User: The target is segregation and condensation protein B (ScpB) from Actinomycetota.
Target sequence: MSGFNSPLRSQIESILLVVDQPVTPTQLARAVEAEVPTVLSVLRQISNEYIERGSGFDLRETEEGWRLYTVQRNAGVVEKFLLDGSQTKLSRAALETLAVIAYRQPATRAQVSAVRGVNVDGVMRTLQLRGLIREVDMEDAHGAHFYETTELFLELLGIDSLERLPDLAPLLPEIDAIDELY
Starting binder, the first parent: SKKERWLRALRAAYKIFVKLAPESEDRIERELRKQKEAVRSLDDDADELEFERIFFQFVAFFPDLRINR

A model of the two together, with the target as the first chain:
């Protein structure tokens, strides 16, 4: 018995960190190229170890699969932190993401990520919680939601409409359907 | 060239931002200089997306001024 995680456990923990939906042992087994019973054993080991060490993480099996949560006893501090974020300065990453959405809206998460060159899940969630962007009630052909800026965004910038933002498309050469992606 | 095109885009954005926030012209100009230098430091054959990312770093400066005050 080693004092560190196995390579398999390390892989499973990494996947659990980034998914936004519960995952089944079958999905995990395919991803990490292991047998389903082995993956189940590792999931139970992780879950029990989090409980035993008093972790802030809680790995639970739901009807739809396994998902990582924060422990219930910390719900108050997590909620306070998230609600307090409306007074915290936006990070540079959040501001850059907001700028891309303002110029490319309506835009999917994947389109925003492609322009930014990084994963934008966390910063887009922050922008949604701050009320600066929202989901549009429409989806692309793959079920991905579109996002747009809000009236609060305009108010905070001190402009009365999106038309007051610089229109830079005429100054840029056409880069194969950049303007037509939205 | 690509560099000239993107330097023009930065300058165009600068003019608009100063018109919208004249009280912040010095800060906007300093940020413009920073991003112009970033454009000039790219390889001539750099991917168009690298230039676009620099442009949006500059564009993000305006909501920084207004939202993070």
């Amino acid at each position: 018995m080693s004092g560190f995680n196995s390579p398999l456990r390390s892989q499973i923990e990494s996947i659990l960190l980034v998914v936004d939906q519960p995952v089944t042992p079958t999905q995990l087994a395919r991803a990490v190229e292991a047998e389903v019973p082995t993956v189940l054993s590792v999931l139970r080991q992780i879950s029990n170890e989090y409980i035993e060490r008093g972790s802030g993480f809680d790995l639970r099996e739901t009807e739809e699969g396994w998902r990582l949560y924060t422990v219930q006893r910390n719900a108050g501090v997590v909620e306070k932190f998230l609600l307090d974020g409306s007074q915290t300065k936006l990070s540079r990453a959040a501001l850059e993401t907001l700028a891309v959405i303002a110029y490319r809206q309506p835009a999917t998460r994947a389109q925003v990520s492609a322009v930014r060159g990084v994963n934008v899940d966390g910063v887009m969630r922050t922008l949604q919680l701050r009320g600066l962007i929202r989901e549009v009630d429409m989806e692309d052909a793959h079920g991905a939601h579109f996002y747009e800026t809000t009236e609060l965004f305009l108010e905070l910038l001190g402009i009365d409409s999106l038309e007051r933002l610089p229109d830079l498309a005429p100054l840029l050469p056409e880069i194969d359907a950049i303007d037509e992606l939205y | 060239s690509k560099k000239e095109r993107w330097l023009r885009a930065l300058r165009a954005a600068y003019k608009i931002f100063v018109k919208l926030a004249p009280e912040s012209e010095d800060r906007i100009e300093r940020e413009l200089r920073k991003q112009k230098e970033a454009v000039r430091s790219l390889d001539d054959d750099a991917d168009e997306l690298e230039f676009e990312r620099i442009f949006f770093q500059f564009v993000a400066f305006f909501p920084d001024l207004r939202i993070n005050r």
The structures are models, and each effect on binding discussed here comes from a computed interface score, not from an experiment. First candidate: F56Y. In the parent, the binder's F56, on helix 3, lies against A99, V100, Y103 and V115 of the target. Would F56Y disrupt binding to the target?

Model: No, it is predicted to enhance binding, and by a large margin. Y56 keeps all four contacts and adds the target's L168, which the binder's W6 now reaches too. The likely reason is that tyrosine keeps the aromatic ring while its hydroxyl is accepted at this mostly greasy site. F56Y is carried forward, so the parent now has Y56.

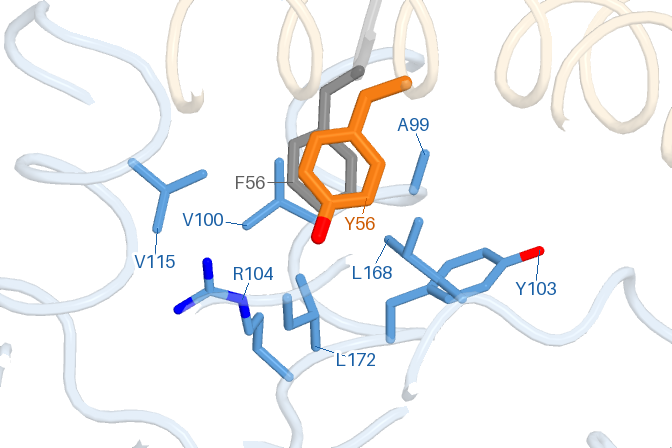
Close-up of F56Y, with the old side chain in gray, the new one in orange and the target's A99, V100, Y103, R104, V115, L168 and L172 in blue. Throughout, dashed lines are the polar contacts of just the one model drawn; a bond that most other predictions lack is treated as absent in the text.

User: Next, V59T. The binder's V59, one helical turn further along helix 3, touches the target's A99 and Y103. Label the V59T variant as gain, loss, or neutral with respect to binding.

Model: Loss, and a large one by prediction. The model finds no reliable placement for this candidate, so there are no new contacts to read. Threonine is close to valine in size but carries a polar hydroxyl, which may be what suits this greasy contact poorly. The parent keeps V59.

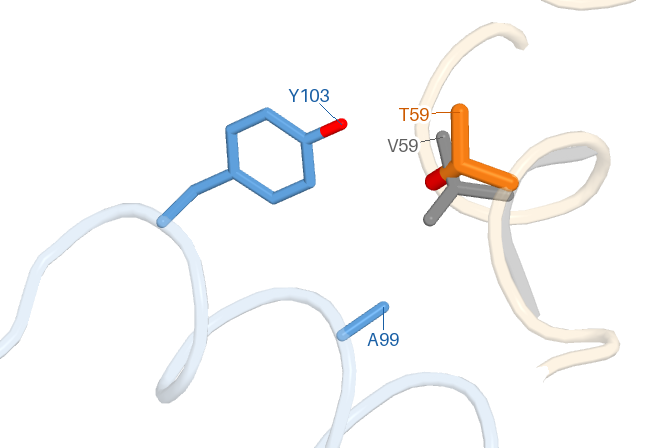
Close-up of V59T, the variant laid onto the earlier design's pose, with the target's A99 and Y103.

User: Now a charge reversal, E52R. In the parent, the binder's E52 on helix 3 forms a salt bridge with the target's R104. Might the E52R variant be expected to bind the target more poorly?

Model: Yes, much poorer binding is expected. Again the model gives no trustworthy pose. The probable cause is charge: the replacement removes the partner of the target's R104 and puts a second positive group in its place. E52 stays in the parent.

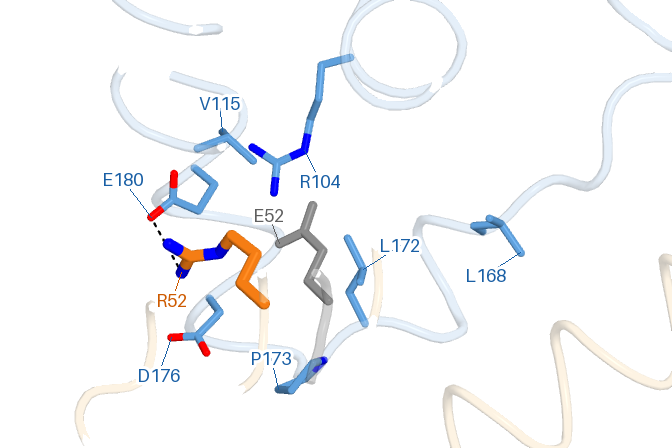
Close-up of E52R, with the target's R104, V115, L168, L172, P173, D176 and E180.

User: At the far end of the binder, N68 sits in a loop. It touches the target's K89 and L90, and its side chain hydrogen-bonds to the backbone of L90. Would N68Q disrupt binding to the target?

Model: Yes, binding is predicted to be badly disrupted. No dependable pose comes out, so the fate of that hydrogen bond can't be read. Glutamine has the same amide on a longer side chain, so the extra length may be the problem. The parent is unchanged.

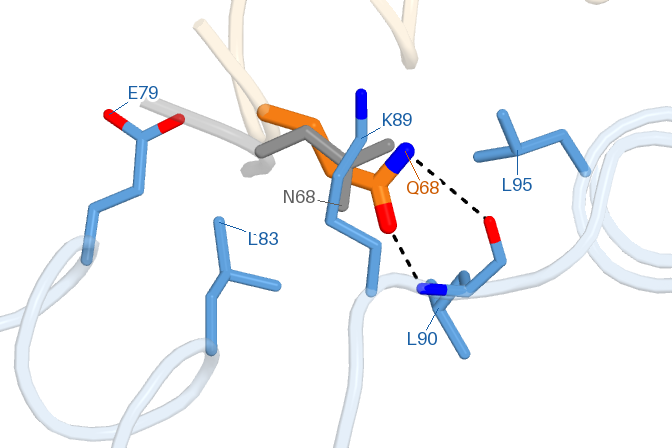
Close-up of N68Q, with the target's E79, L83, K89, L90 and L95.

User: Same position, different chemistry: N68H, again replacing the asparagine that holds the backbone of the target's L90. Label the N68H variant as gain, loss, or neutral with respect to binding.

Model: Loss, predicted to be large. Locally little seems wrong: H68 still touches K89 and L90, keeps the hydrogen bond to the backbone of L90, and adds L95. But the whole pose shifts, and at the other end of the interface the binder's W6 loses the target's L168, while A13 and I16 both lose P166. Perhaps the bulkier ring is accommodated only by moving the binder. N68 remains.

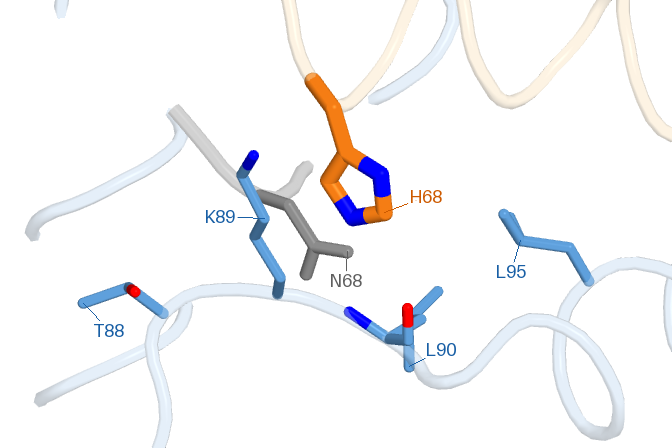
Close-up of N68H, with the target's T88, K89, L90 and L95.

User: Back to V59, which touches the target's A99 and Y103. This time the replacement is another greasy residue, V59I. Might the V59I variant be expected to bind the target more poorly?

Model: Yes, far poorer binding is expected. I59 keeps both contacts, yet the binder's F17 loses its contact with the target's P166. Isoleucine is just one carbon larger than valine, so space here may be tight, though the contacts alone don't account for so large a drop. The parent keeps V59.

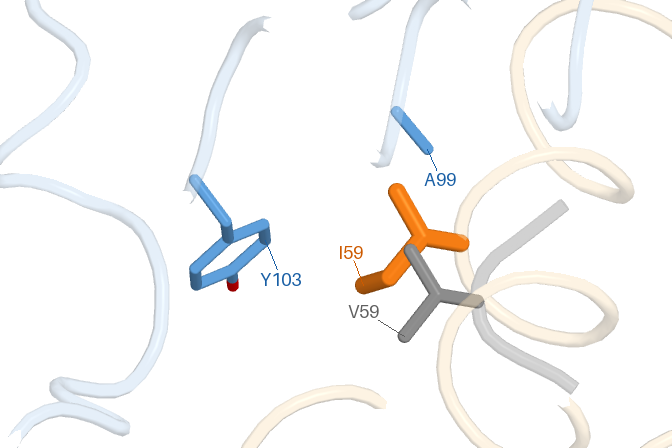
Close-up of V59I, with the target's A99 and Y103.

User: Over to helix 1, where the binder's small A13 rests on the target's P166. Would A13F disrupt binding to the target?

Model: Yes, strong disruption is predicted. F13 touches more of the target than alanine did, reaching Y103 and L165 as well as P166. However, the pose shifts: the binder's A12 picks up P166, while F17 loses P166 and I67 loses L132. A large ring probably needs more room than this spot offers. A13 stays.

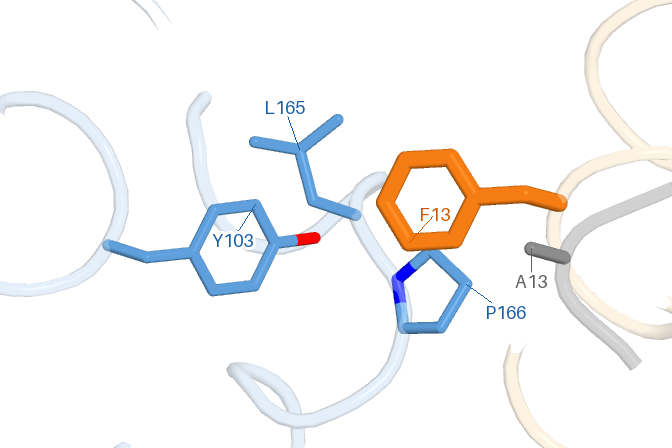
Close-up of A13F, with the target's Y103, L165 and P166.

User: The binder's F17, also on helix 1, lies against the target's P166 too. Label the F17N variant as gain, loss, or neutral with respect to binding.

Model: Loss, and again a large one in the prediction. N17 has no lasting contact with the target. Elsewhere the binder's D64 gains a salt bridge with R92 and I67 gains L90, but V59 loses A99. A small polar side chain likely can't replace an aromatic ring against proline, and the new contacts don't make up for it. F17 is retained.

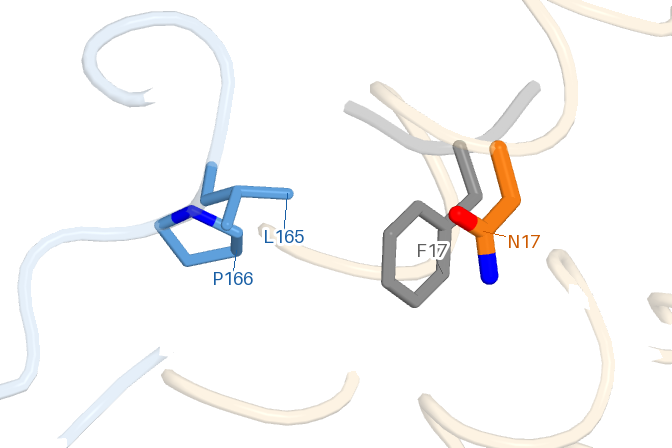
Close-up of F17N, with the target's L165 and P166.

User: Another candidate at the loop asparagine, N68D. The parent's N68 touches the target's K89 and L90 and bonds to the backbone of L90. Might the N68D variant be expected to bind the target more poorly?

Model: Yes, much more poorly. D68 is left with only a slight contact to K89, and the hydrogen bond to L90 is gone. The pose shifts: the binder's R5, I16 and F55 gain L171, L165 and P166, while F17 loses P166 and I67 loses L132. Aspartate matches asparagine in size, so the swap of a neutral amide for a negative charge is the likely culprit, even with a lysine nearby. The parent stands.

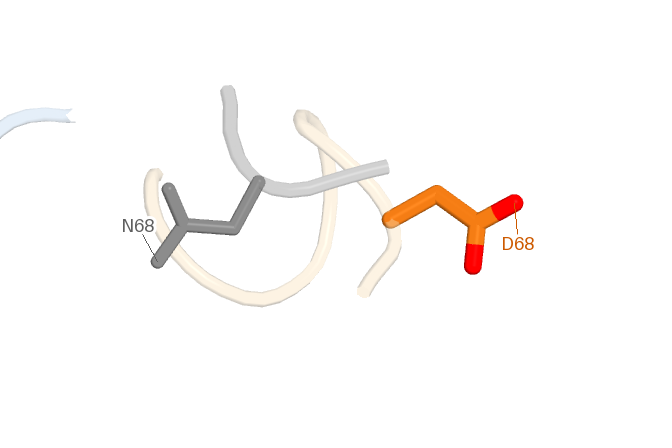
Close-up of N68D, the old binder laid onto the new pose, with no target residue close enough to be drawn.

User: On helix 3, the binder's P63 touches the target's L95 and L157. Would P63F disrupt binding to the target?

Model: No, it is predicted to enhance binding, by a clear margin. F63 gives up L95 but keeps L157 and reaches L98, A99, A102, F153 and L165. Two neighbors lose a contact each, the binder's F62 with L157 and I67 with L132. The gain probably comes from a large aromatic side chain covering much more of a greasy surface. P63F is carried forward, so the parent now has both Y56 and F63.

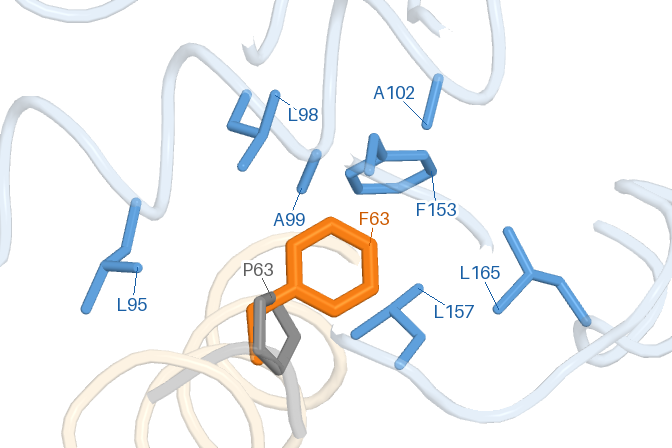
Close-up of P63F, with the target's L95, L98, A99, A102, F153, L157 and L165.

User: From this new parent, L20F. The binder's L20, on helix 1, touches the target's I159. Label the L20F variant as gain, loss, or neutral with respect to binding.

Model: Neutral, by prediction. F20 keeps I159 and adds R164, and the binder's W6 gains P170. One greasy side chain seems to do about as well as another here, and the extra contacts bring no visible benefit. The parent keeps L20.

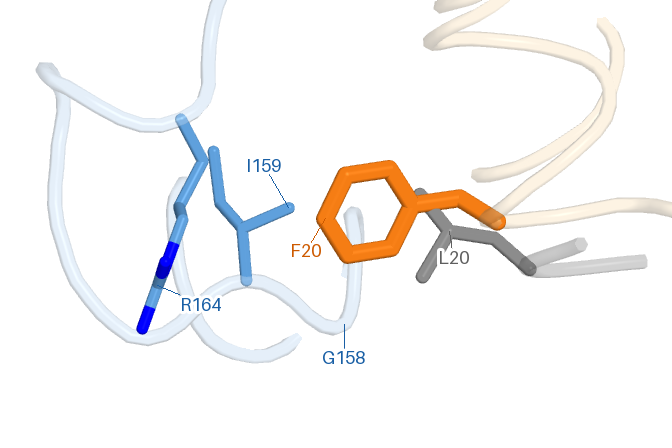
Close-up of L20F, with the target's G158, I159 and R164.

User: The binder's A60, on helix 3, touches the target's L95 and E96. Might the A60F variant be expected to bind the target more poorly?

Model: Yes, far poorer binding is expected. F60 still meets L95 and E96 and adds R92, but the binder's Q57 loses E96. The likely trouble is bulk, with a big ring where the parent has only a methyl group. A60 stays.

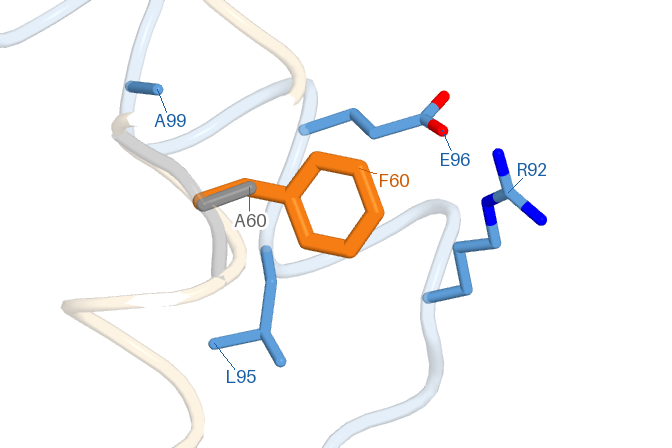
Close-up of A60F, with the target's R92, L95, E96 and A99.

User: At the start of helix 3, the binder's L49 touches the target's V115. Would L49W disrupt binding to the target?

Model: No, binding looks undisturbed in the prediction. That is so even though W49 keeps no stable contact with the target, which suggests that the leucine's touch on V115 contributes little. With no improvement, L49 remains.

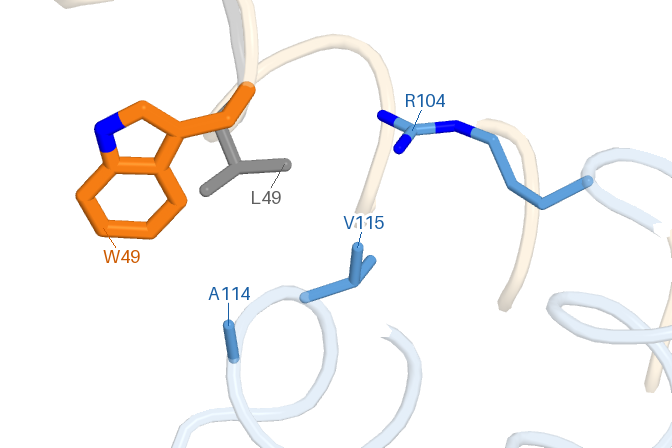
Close-up of L49W, with the target's R104, A114 and V115.

User: Next door, the binder's E48 makes only a marginal contact with the target's L171. Label the E48D variant as gain, loss, or neutral with respect to binding.

Model: Neutral, as predicted binding goes. D48 makes no lasting contact at all. The charge is the same and the side chain shorter, so there was little to lose at this edge. The parent is unchanged.

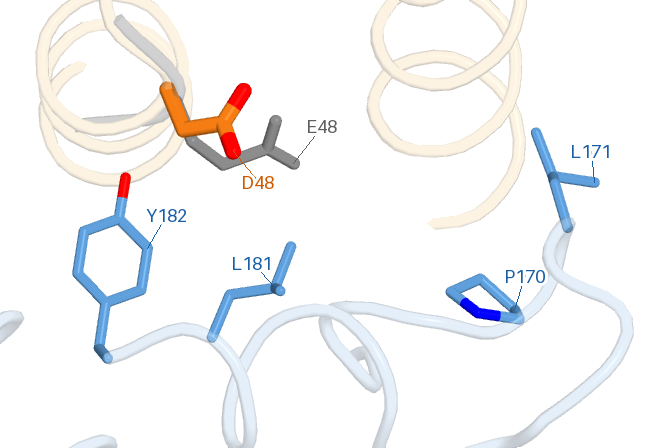
Close-up of E48D, with the target's P170, L171, L181 and Y182.

User: The binder's F55, on helix 3, lies against the target's Y103 and L168. Might the F55W variant be expected to bind the target more poorly?

Model: No; predicted binding is similar. W55 holds Y103 and L168 and adds P166 and D167, while the binder's R5 gains A169. W6 trades L168 for P170, and Q57 loses E96. One aromatic stands in for another, and the gains and losses may roughly cancel. F55 stays.

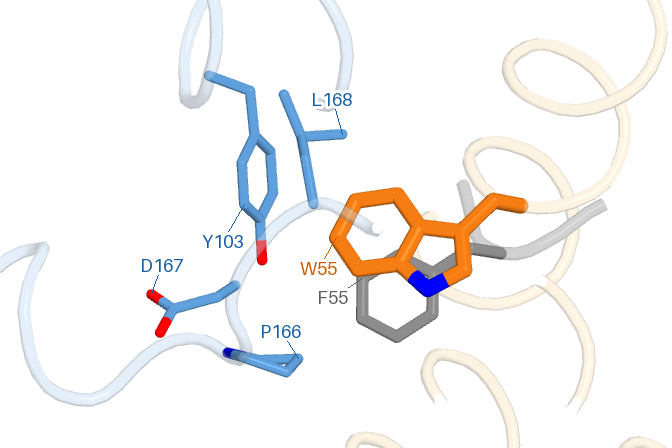
Close-up of F55W, with the target's Y103, P166, D167 and L168.

User: The binder's R66, near the end of helix 3, touches the target's L157 and its side chain hydrogen-bonds to the backbone there. Would R66A disrupt binding to the target?

Model: No, predicted binding is about the same. A66 still touches L157 but can't make that hydrogen bond. Meanwhile the backbone of the binder's Q57 gains one to R92, which may offset the loss. The parent keeps R66.

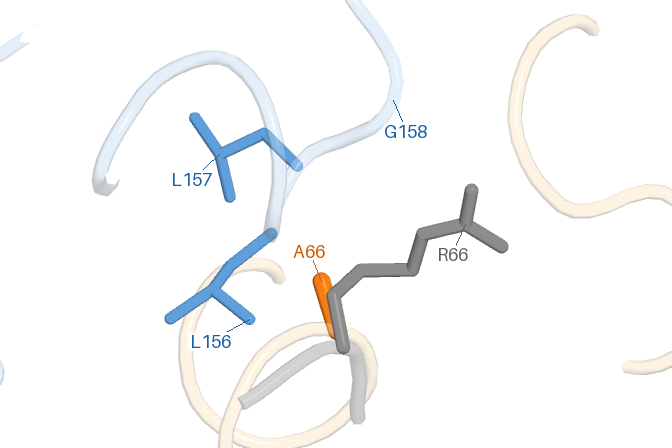
Close-up of R66A, with the target's L156, L157 and G158.

User: E48 again, with its faint contact to the target's L171, but now with the charge reversed. Label the E48K variant as gain, loss, or neutral with respect to binding.

Model: Neutral, in the prediction. K48 grazes P173 instead. With so little contact either way, the sign of the charge appears not to matter here. E48 stays.

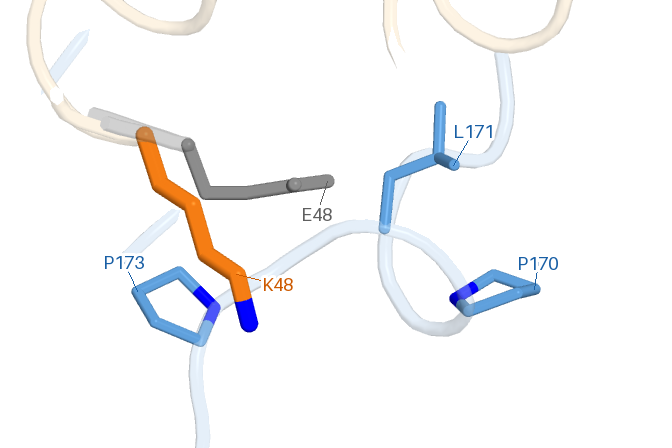
Close-up of E48K, with the target's P170, L171 and P173.

User: Which design is the best overall, then?

Model: The parent carrying F56Y and P63F, predicted to bind far better than the start. P63F was tried only with Y56 already in place, so its effect without Y56 is unknown.
Best design: SKKERWLRALRAAYKIFVKLAPESEDRIERELRKQKEAVRSLDDDADELEFERIFYQFVAFFFDLRINR

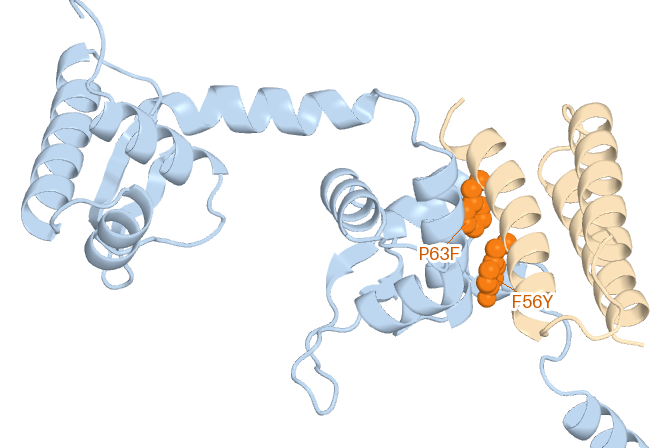
The whole final complex, target in pale blue and binder in pale orange, with the side chains that differ from the start, Y56 and F63, as orange spheres.

User: What does this target want from a binder?

Model: The predictions favor a greasy helix 3 with a few well-placed polar groups. Position 56 favors tyrosine over phenylalanine, set among the target's A99, V100, Y103, V115 and L168. Position 63 favors a large aromatic over proline, covering L98, A99, A102, F153, L157 and L165.

Between them, space and polarity look strict. Position 59 favors valine: threonine and isoleucine both score far worse. Alanine is favored at 60, and also at 13 on helix 1, where phenylalanine costs a lot despite touching more of the target. More contact is not automatically better.

Position 17 favors phenylalanine over asparagine against P166. Position 52 favors glutamate facing R104, so avoid a positive charge there. Position 68 favors asparagine, which bonds to the backbone of L90; glutamine, histidine and aspartate all fare far worse.

Other positions look forgiving of the changes tried: 20, 48, 49, 55 and 66. The binder's W6, I16 and R53 also touch the target, but no replacement tests them, so their importance remains open.